# A nanobody interface with 8-oxo-dGTP diphosphatase

The binder covers a surface of 8-oxo-dGTP diphosphatase, from the Terrabacteria group, that combines aromatic side chains, exposed loops and a cluster of charged residues. All structures and effects on binding are computed, and none has been tested experimentally.

Target sequence: MKKVSVVAAVIYNDKNEILITQRVDGQFNGLWEFPGGKIESNETHKEALIREIKEELNIDINIGDFITTVNYNYPTFELEMYVYKCFIFNGLINLNVHSSYKWISKTELNFIKWVPADIEIIDKLMNNW

Starting nanobody sequence: QVQLVESGGGVVQPGRSLRLSCAASGSISIVYIMGWYRQAPGKQRELVASIFPNEDYTNYADSVKGRFTISRDNSKNTMYLQMNSLKPEDTAVYYCYASEVDEESVRGPSANNYWGQGTQVTVSS

Modelled complex:
């Protein structure tokens, strides 16, 4: 089965909250995810993440610790998602592709309706915020 | 290459129930998500409910939570929307939809969607 590699950022602020973004249309309309996207040819994970976050949110991030790899099977491909802890160092959030964003605390995680592939990230975060 | 046919619409009094059905045919093995949108007169089409391959994972618009239940019978390639406690505000054309996920749409813009022709639901005294 074909593999598709993506990166995702768990972006923390100084209140120890994480940034989540809401999909705007299509099959995931109204569901929440961590921002990120496909790794392009000749990119490292960190390069892809910096590019995707700039494109989607118009901010500059520092990339911290690796959190986990999520493997999720779709009908025609296998998703391999690499997840990193991140921090904003410059810019103000301006949504280019998502309908909404919010900062949430650890106690709010279980009230969010996630894109299914992102659920495994939540379990990891609950154990190591 | 995926065809969707809705049925089960009609005229009912407030507080009553209807069950919509959506039969899928064609290249159904590529479908990941199925669901329902609705469009009331003069309004934009809005998501009502969606259901994922894991039949326990569902998403509902706030306006229908607790009243509507989406379900899926994979042996019949059919999806259902049980609509209880109907209100005049639920009056709309209800559209079945199905979506595939591809490498571009998994974390980017929407992929190809397939739509039914729509079925009218009217809730009036």
């Amino acid at each position: 089965m074909k593999k598709v590699s993506v990166v995702a950022a768990v972006i923390y602020n100084d209140k120890n909250e994480i940034l989540i973004t809401q999909r705007v249309d299509g099959q995931f309309n109204g569901l929440w995810e961590f921002p990120g996207g496909k790794i392009e040819s000749n990119e490292t994970h960190k390069e892809a993440l910096i590019r995707e976050i700039k494109e989607e949110l118009n901010i500059d991030i520092n990339i911290g610790d690796f959190i986990t790899t999520v493997n999720y099977n779709y009908p025609t491909f296998e998703l391999e998602m690499y997840v990193y802890k991140c921090f904003i160092f410059n810019g103000l959030i301006n949504l280019n592709v998502h309908s909404s964003y919010k900062w949430i605390s650890k106690t709010e995680l279980n009230f969010i309706k996630w894109v299914p592939a992102d659920i495994e990230i939540i379990d990891k975060l609950m154990n190591n915020w | 290459q995926v065809q969707l046919v809705e049925s089960g619409g009609g005229v009912v009094q407030p507080g009553r129930s209807l069950r919509l059905s959506c039969a899928a045919s064609g290249s159904i093995s590529i479908v990941y998500i199925m669901g329902w949108y609705r469009q009331a007169p003069g309004k934009q089409r809005e998501l009502v409910a969606s259901i994922f391959p894991n039949e326990d994972y569902t998403n509902y618009a706030d306006s229908v939570k607790g009243r509507f239940t989406i379900s899926r019978d994979n042996s019949k390639n059919t999806m259902y929307l049980q609509m209880n406690s109907l209100k005049p505000e639920d009056t709309a054309v209800y559209y079945c939809y199905a979506s595939e996920v591809d490498e571009e749409s998994v974390r980017g813009p929407s992929a190809n969607n397939y739509w039914g022709q729509g079925t009218q639901v009217t809730v009036s005294s």

Residues are numbered sequentially along each chain, without an antibody numbering scheme. Initially, CDR1 lies against target F28, Y72, Y74 and P75, CDR2 covers target L31 and the K113–I119 segment, and CDR3 runs past target Q27 toward R23, E33 and K38. Each variant is made from, and compared with, the best design so far, called the working design.

## The CDR loops and the target's aromatic patch

The interaction made by the E55D, N112I variant is predicted to gain strength over the starting design. In CDR3, N112 has no stable target contact, whereas I112 rests against target G26, and binder S110 gains a hydrogen bond to target Q27. CDR2 position 55 stays free of persistent contacts. Isoleucine covering exposed glycine backbone is a plausible cause, but the replacements are not tested separately. Both enter the working design.

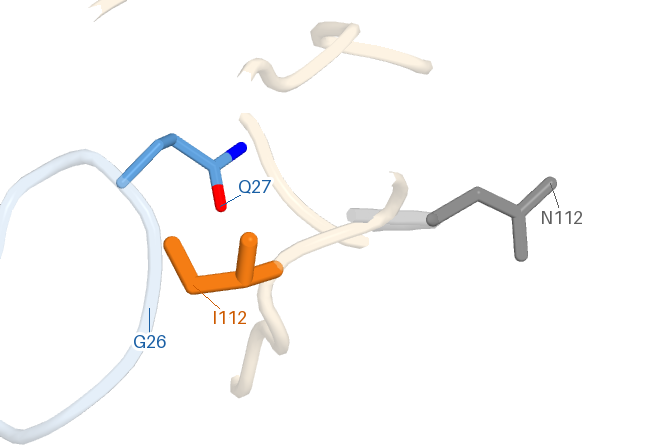
N112I near target G26 and Q27, with the old binder overlaid on the new pose; close-ups show the old side chain in gray, the new in orange and target residues in blue. Only one of the repeated predictions is pictured each time, with dashes for its possible hydrogen bonds; the text goes by what most predictions agree on, which may be fewer bonds.

Relative to the working design, Y32D is predicted to bind worse. In CDR1, Y32 contacts target F28, Y72, Y74 and P75 and hydrogen-bonds to Y72. Aspartate retains only Y74 and P75, and binder R107 loses target M81. A short, charged side chain appears to be a poor substitute for a ring among these aromatics.

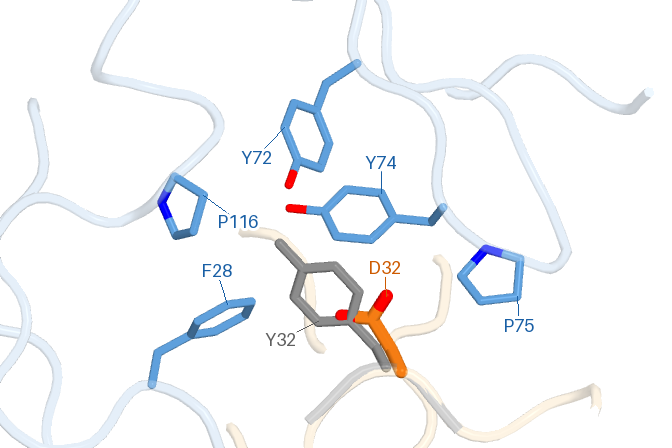
Y32D with target F28, Y72, Y74, P75 and P116.

The computed affinity of the I30S variant comes out about even with the working design. CDR1 I30 leans on target T76, while serine only grazes P75 and T76, so this hydrophobic contact seems to contribute little. I30 is retained.

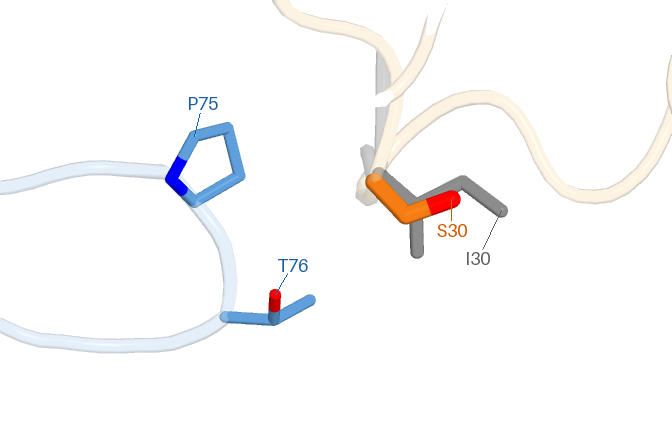
I30S beside target P75 and T76.

The predicted consequence of N54D is greatly weakened binding. CDR2 N54 has no lasting target contact here, and the variant cannot be placed reliably, so contacts do not explain the result. Aspartate adds negative charge next to binder D55 and removes a hydrogen-bond donor, either of which might disturb the loop.

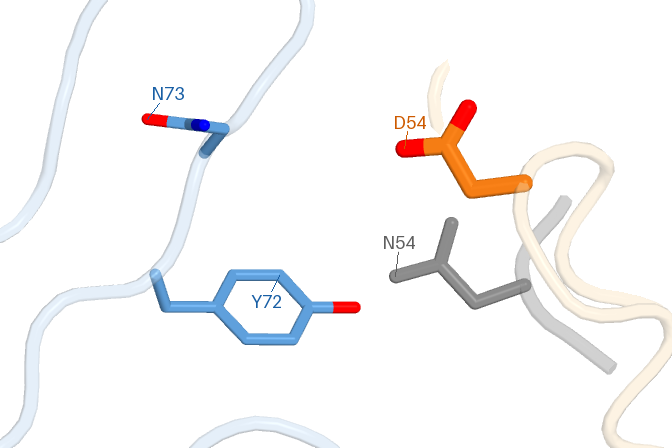
N54D overlaid on the earlier design's pose, near target Y72 and N73.

The modeled interaction of the S99M variant loses much of the working design's strength. S99, early in CDR3, sits against target Q27. Methionine yields no dependable pose, and one possible reason is that its longer side chain lacks room there.

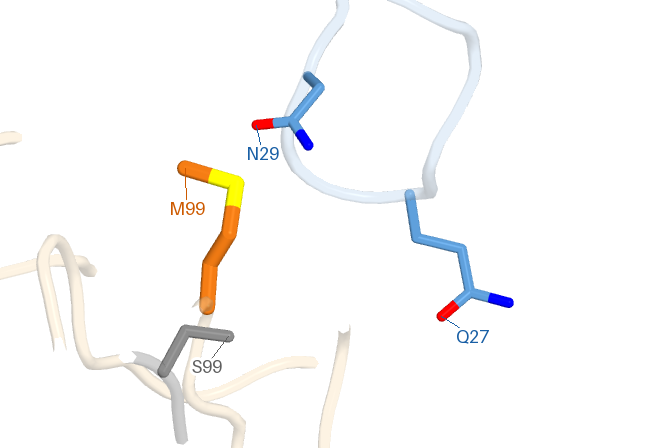
S99M with target Q27 and N29.

Compared with the working design, N54W with D102Y is expected to bind worse. Unlike the asparagine, W54 hydrogen-bonds to target Y72 and contacts Y74 and P75, but binder Y32 loses F28 and Y72, including its hydrogen bond. CDR3 position 102 remains marginal, brushing target F77 and now Q27. Tryptophan may compete with Y32 for the same patch, although its effect is not isolated.

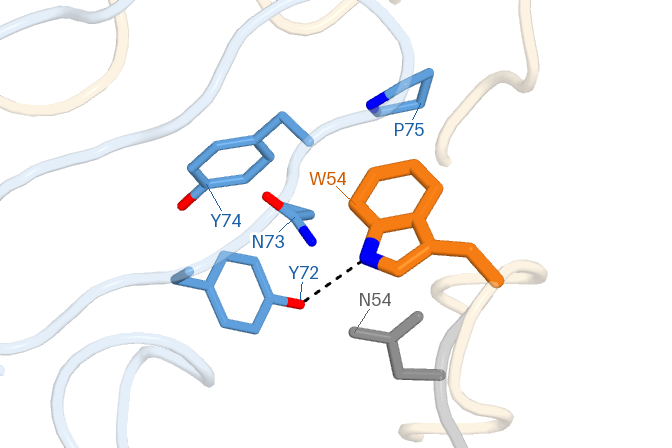
N54W with target Y72, N73, Y74 and P75.

## Around the target's G26–F28 and Y72–T76 segments

The expected affinity of the I33A variant comes out ahead of the working design. CDR1 position 33 contacts target Q27 as either residue. With alanine, framework Y37 gains a hydrogen bond to the target G26 backbone and binder F52 reaches Q27, while binder S105 loses its bond to Q27 and R107 loses target V6 and M81. The smaller side chain may let this target loop settle closer to the nanobody. I33A is carried forward.

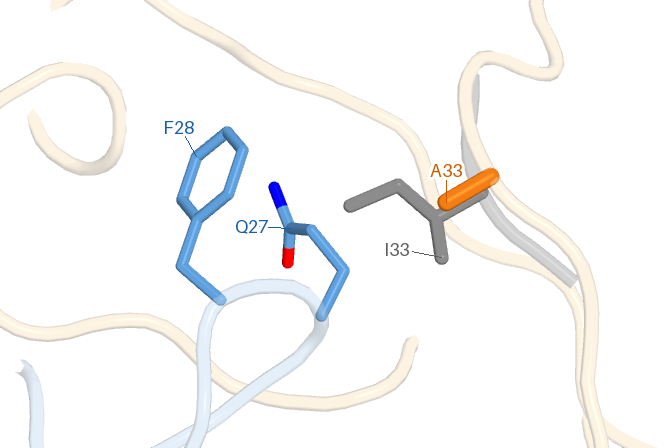
I33A beside target Q27 and F28.

The modeled consequence of I30L with V31K is sharply weakened binding. Within CDR1, L30 gives up target T76 and only skims P75, while K31 lies against both, more fully than valine did. Neighboring Y32 loses target F28 and Y72. New contacts at the edge apparently cannot offset a displaced tyrosine, though neither replacement can be singled out.

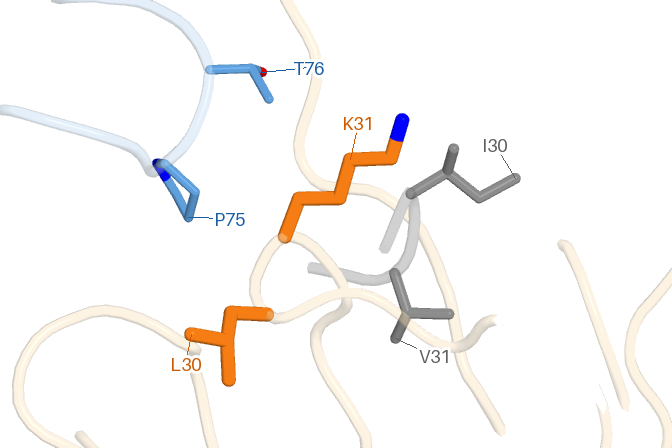
I30L and V31K near target P75 and T76, with the old binder overlaid on the new pose.

The interaction of the V31L, N54E variant is predicted to fall far below that of the working design. Position 31 still only grazes target P75. N54, which in the current working design hydrogen-bonds to target Y72, becomes a glutamate that scarcely reaches it, and the Y37 and F52 contacts gained with I33A disappear. Together with N54D, this suggests that acidic residues suit position 54 poorly, although V31L may contribute.

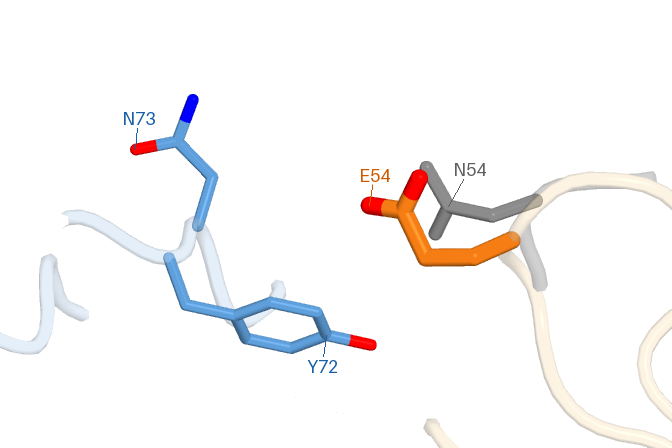
N54E near target Y72 and N73.

## The charged pocket and the CDR2–CDR3 face

Relative to the working design, E103W is predicted to bind far worse. CDR3 E103 forms salt bridges with target K2 and K38 and touches V4. The tryptophan variant has no trustworthy pose, consistent with a bulky neutral ring being unable to replace a carboxylate between lysines.

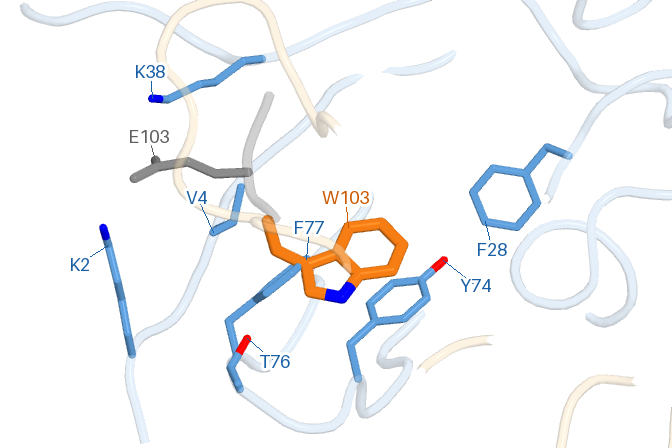
E103W overlaid on the earlier design's pose, with target residues including K2, V4 and K38.

The computed affinity of the F52M, S110Y variant comes out far behind. In CDR2, methionine keeps the phenylalanine's contacts with target F28, L31 and P116 but loses Q27. In CDR3, tyrosine forfeits the S110 hydrogen bond to the target D25 backbone and finds no stable partner. Binder Y37 and E100 also lose bonds to target G26 and Q27, so either replacement may loosen the hold on this loop.

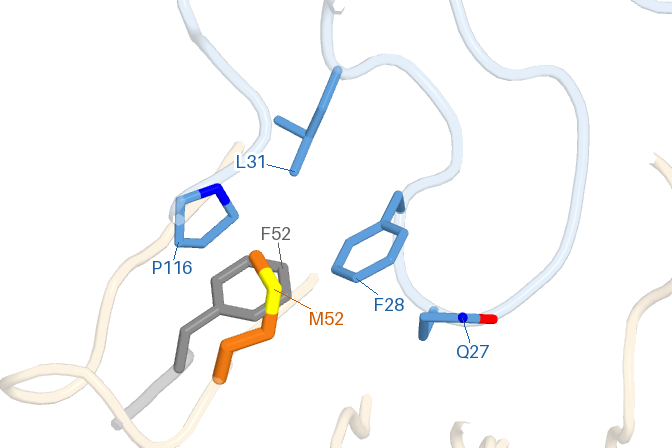
F52M with target Q27, F28, L31 and P116.

The expected consequence of V101L is much weaker binding. CDR3 V101 nestles among target F28, Y74 and F77. Leucine trades F77 for Q27, and binder Y32 loses F28 and its hydrogen bond to target Y72. Since both side chains are hydrophobic, shape is the likely cause, with the longer leucine disturbing the aromatic patch.

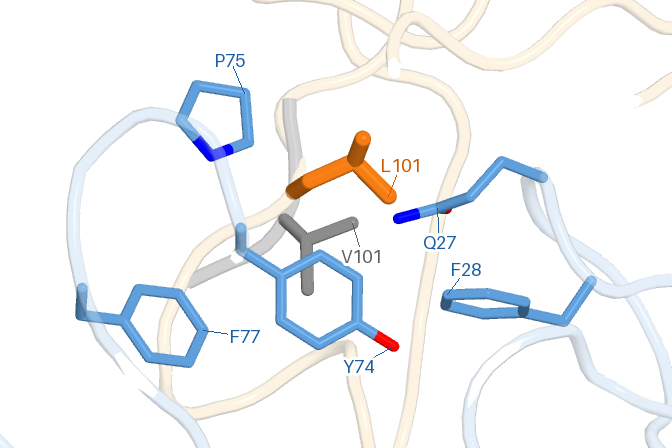
V101L among target Q27, F28, Y74, P75 and F77.

The Y57R, S105D variant is predicted to lose much of the working design's strength. CDR2 Y57 contacts target K113, P116 and I119 and hydrogen-bonds to the W114 backbone. Arginine keeps only P116 and I119, and its charge may be unwelcome near K113. CDR3 position 105 preserves its backbone bond to target R23. The direct losses point toward Y57R, without excluding S105D.

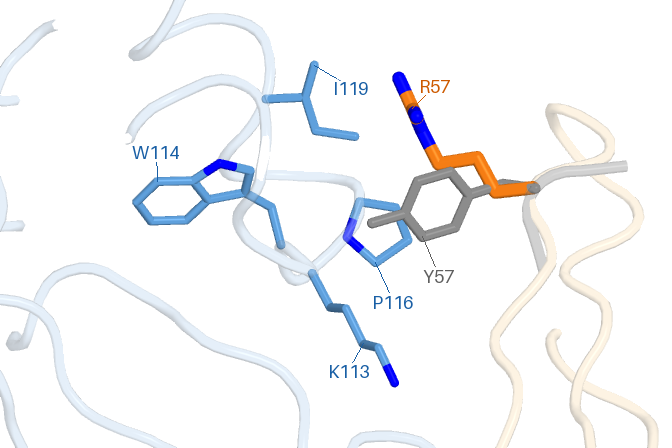
Y57R with target K113, W114, P116 and I119.

## CDR1 and the margins of the interface

Set against the working design, Y32G with N59H is expected to bind far worse. Glycine leaves only a faint contact with target P75 in place of the tyrosine's aromatic packing and hydrogen bond. CDR2 position 59 contacts target L31 as either residue. Binder D55 now engages target Y72, apparently without compensating. The result agrees with Y32D, although N59H may share responsibility.

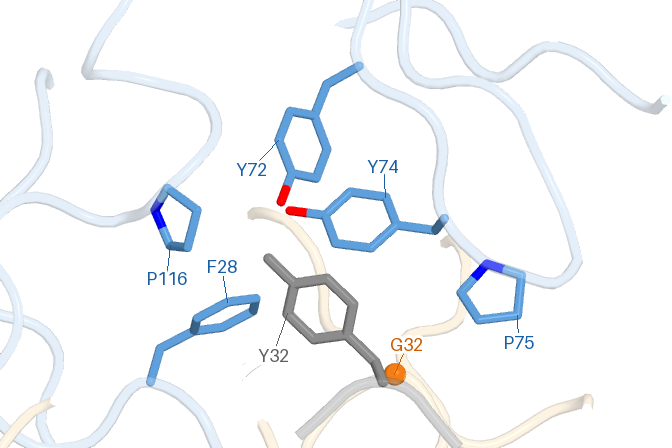
Y32G with target F28, Y72, Y74, P75 and P116.

The modeled affinity of the Y97M, S110A variant comes out behind the working design. At the base of CDR3, position 97 exchanges a glancing contact with target Q27 for one with G26. Alanine lacks the hydroxyl that bonds S110 to the target D25 backbone, and binder Y37 and E100 again lose their bonds to target G26 and Q27. The serine may steady this region, but both tests of it include a second replacement.

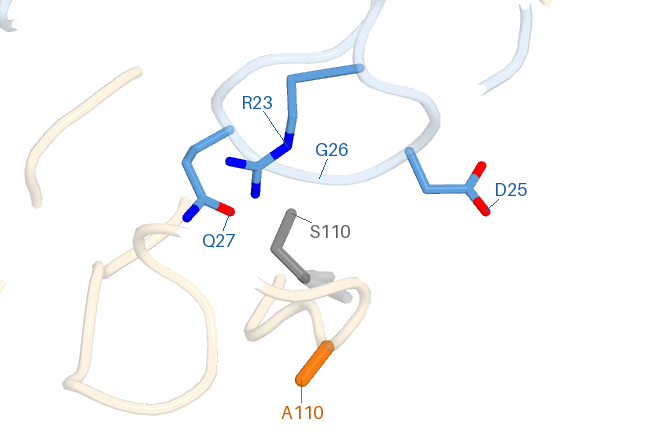
S110A near target R23, D25, G26 and Q27.

The predicted consequence of S29R is essentially preserved binding. Serine and arginine alike only brush target P75, suggesting that this CDR1 position faces mostly solvent. S29 is retained.

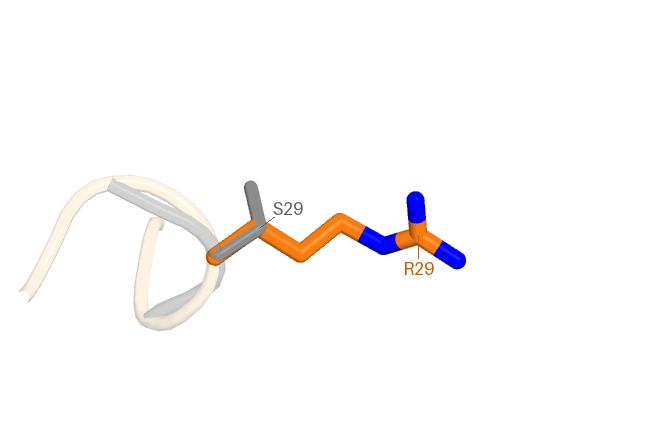
S29R, with no target residue close enough to be drawn.

## The final interface

The best design overall carries I33A, E55D and N112I. It is predicted to bind far better than the starting nanobody, and its interface is modeled with confidence.

Final nanobody sequence: QVQLVESGGGVVQPGRSLRLSCAASGSISIVYAMGWYRQAPGKQRELVASIFPNDDYTNYADSVKGRFTISRDNSKNTMYLQMNSLKPEDTAVYYCYASEVDEESVRGPSAINYWGQGTQVTVSS

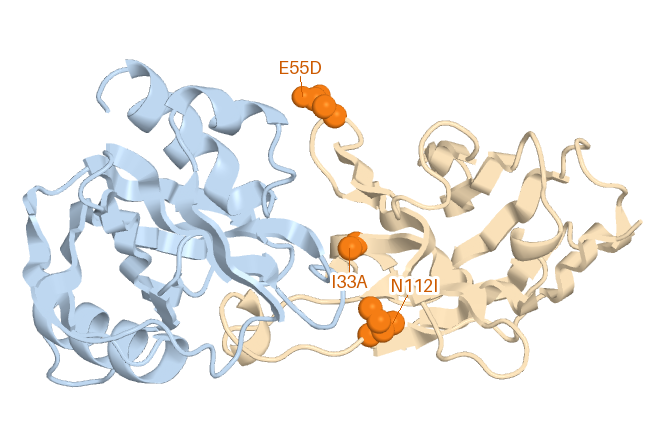
The final complex, with the target in pale blue, the binder in pale orange and side chains that differ from the start as orange spheres.

The predictions favor a close fit to the target's aromatic patch of F28, Y72, Y74 and F77, supplied by a hydrogen-bonding ring at binder Y32 and a compact hydrophobe at V101. Along the target's D25–F28 loop, they favor small residues at binder positions 33 and 99. More tentatively, they support hydrogen bonds from Y37 and S110, a nonpolar residue at 112, a neutral amide at 54, and aromatics at 52 and 57 against target P116.

Charge matching also appears important, with acidic binder E103 facing target K2 and K38. Binder R107 pairs with target E33 and D118, and the CDR3 backbone bonds to target R23, though R107 is never varied. Binder positions 29 and 30 tolerate arginine and serine, respectively. The predictions argue against removing the Y32 ring or the E103 charge, enlarging positions 99 or 101, placing an acid at 54, and adding peripheral contacts that displace Y32.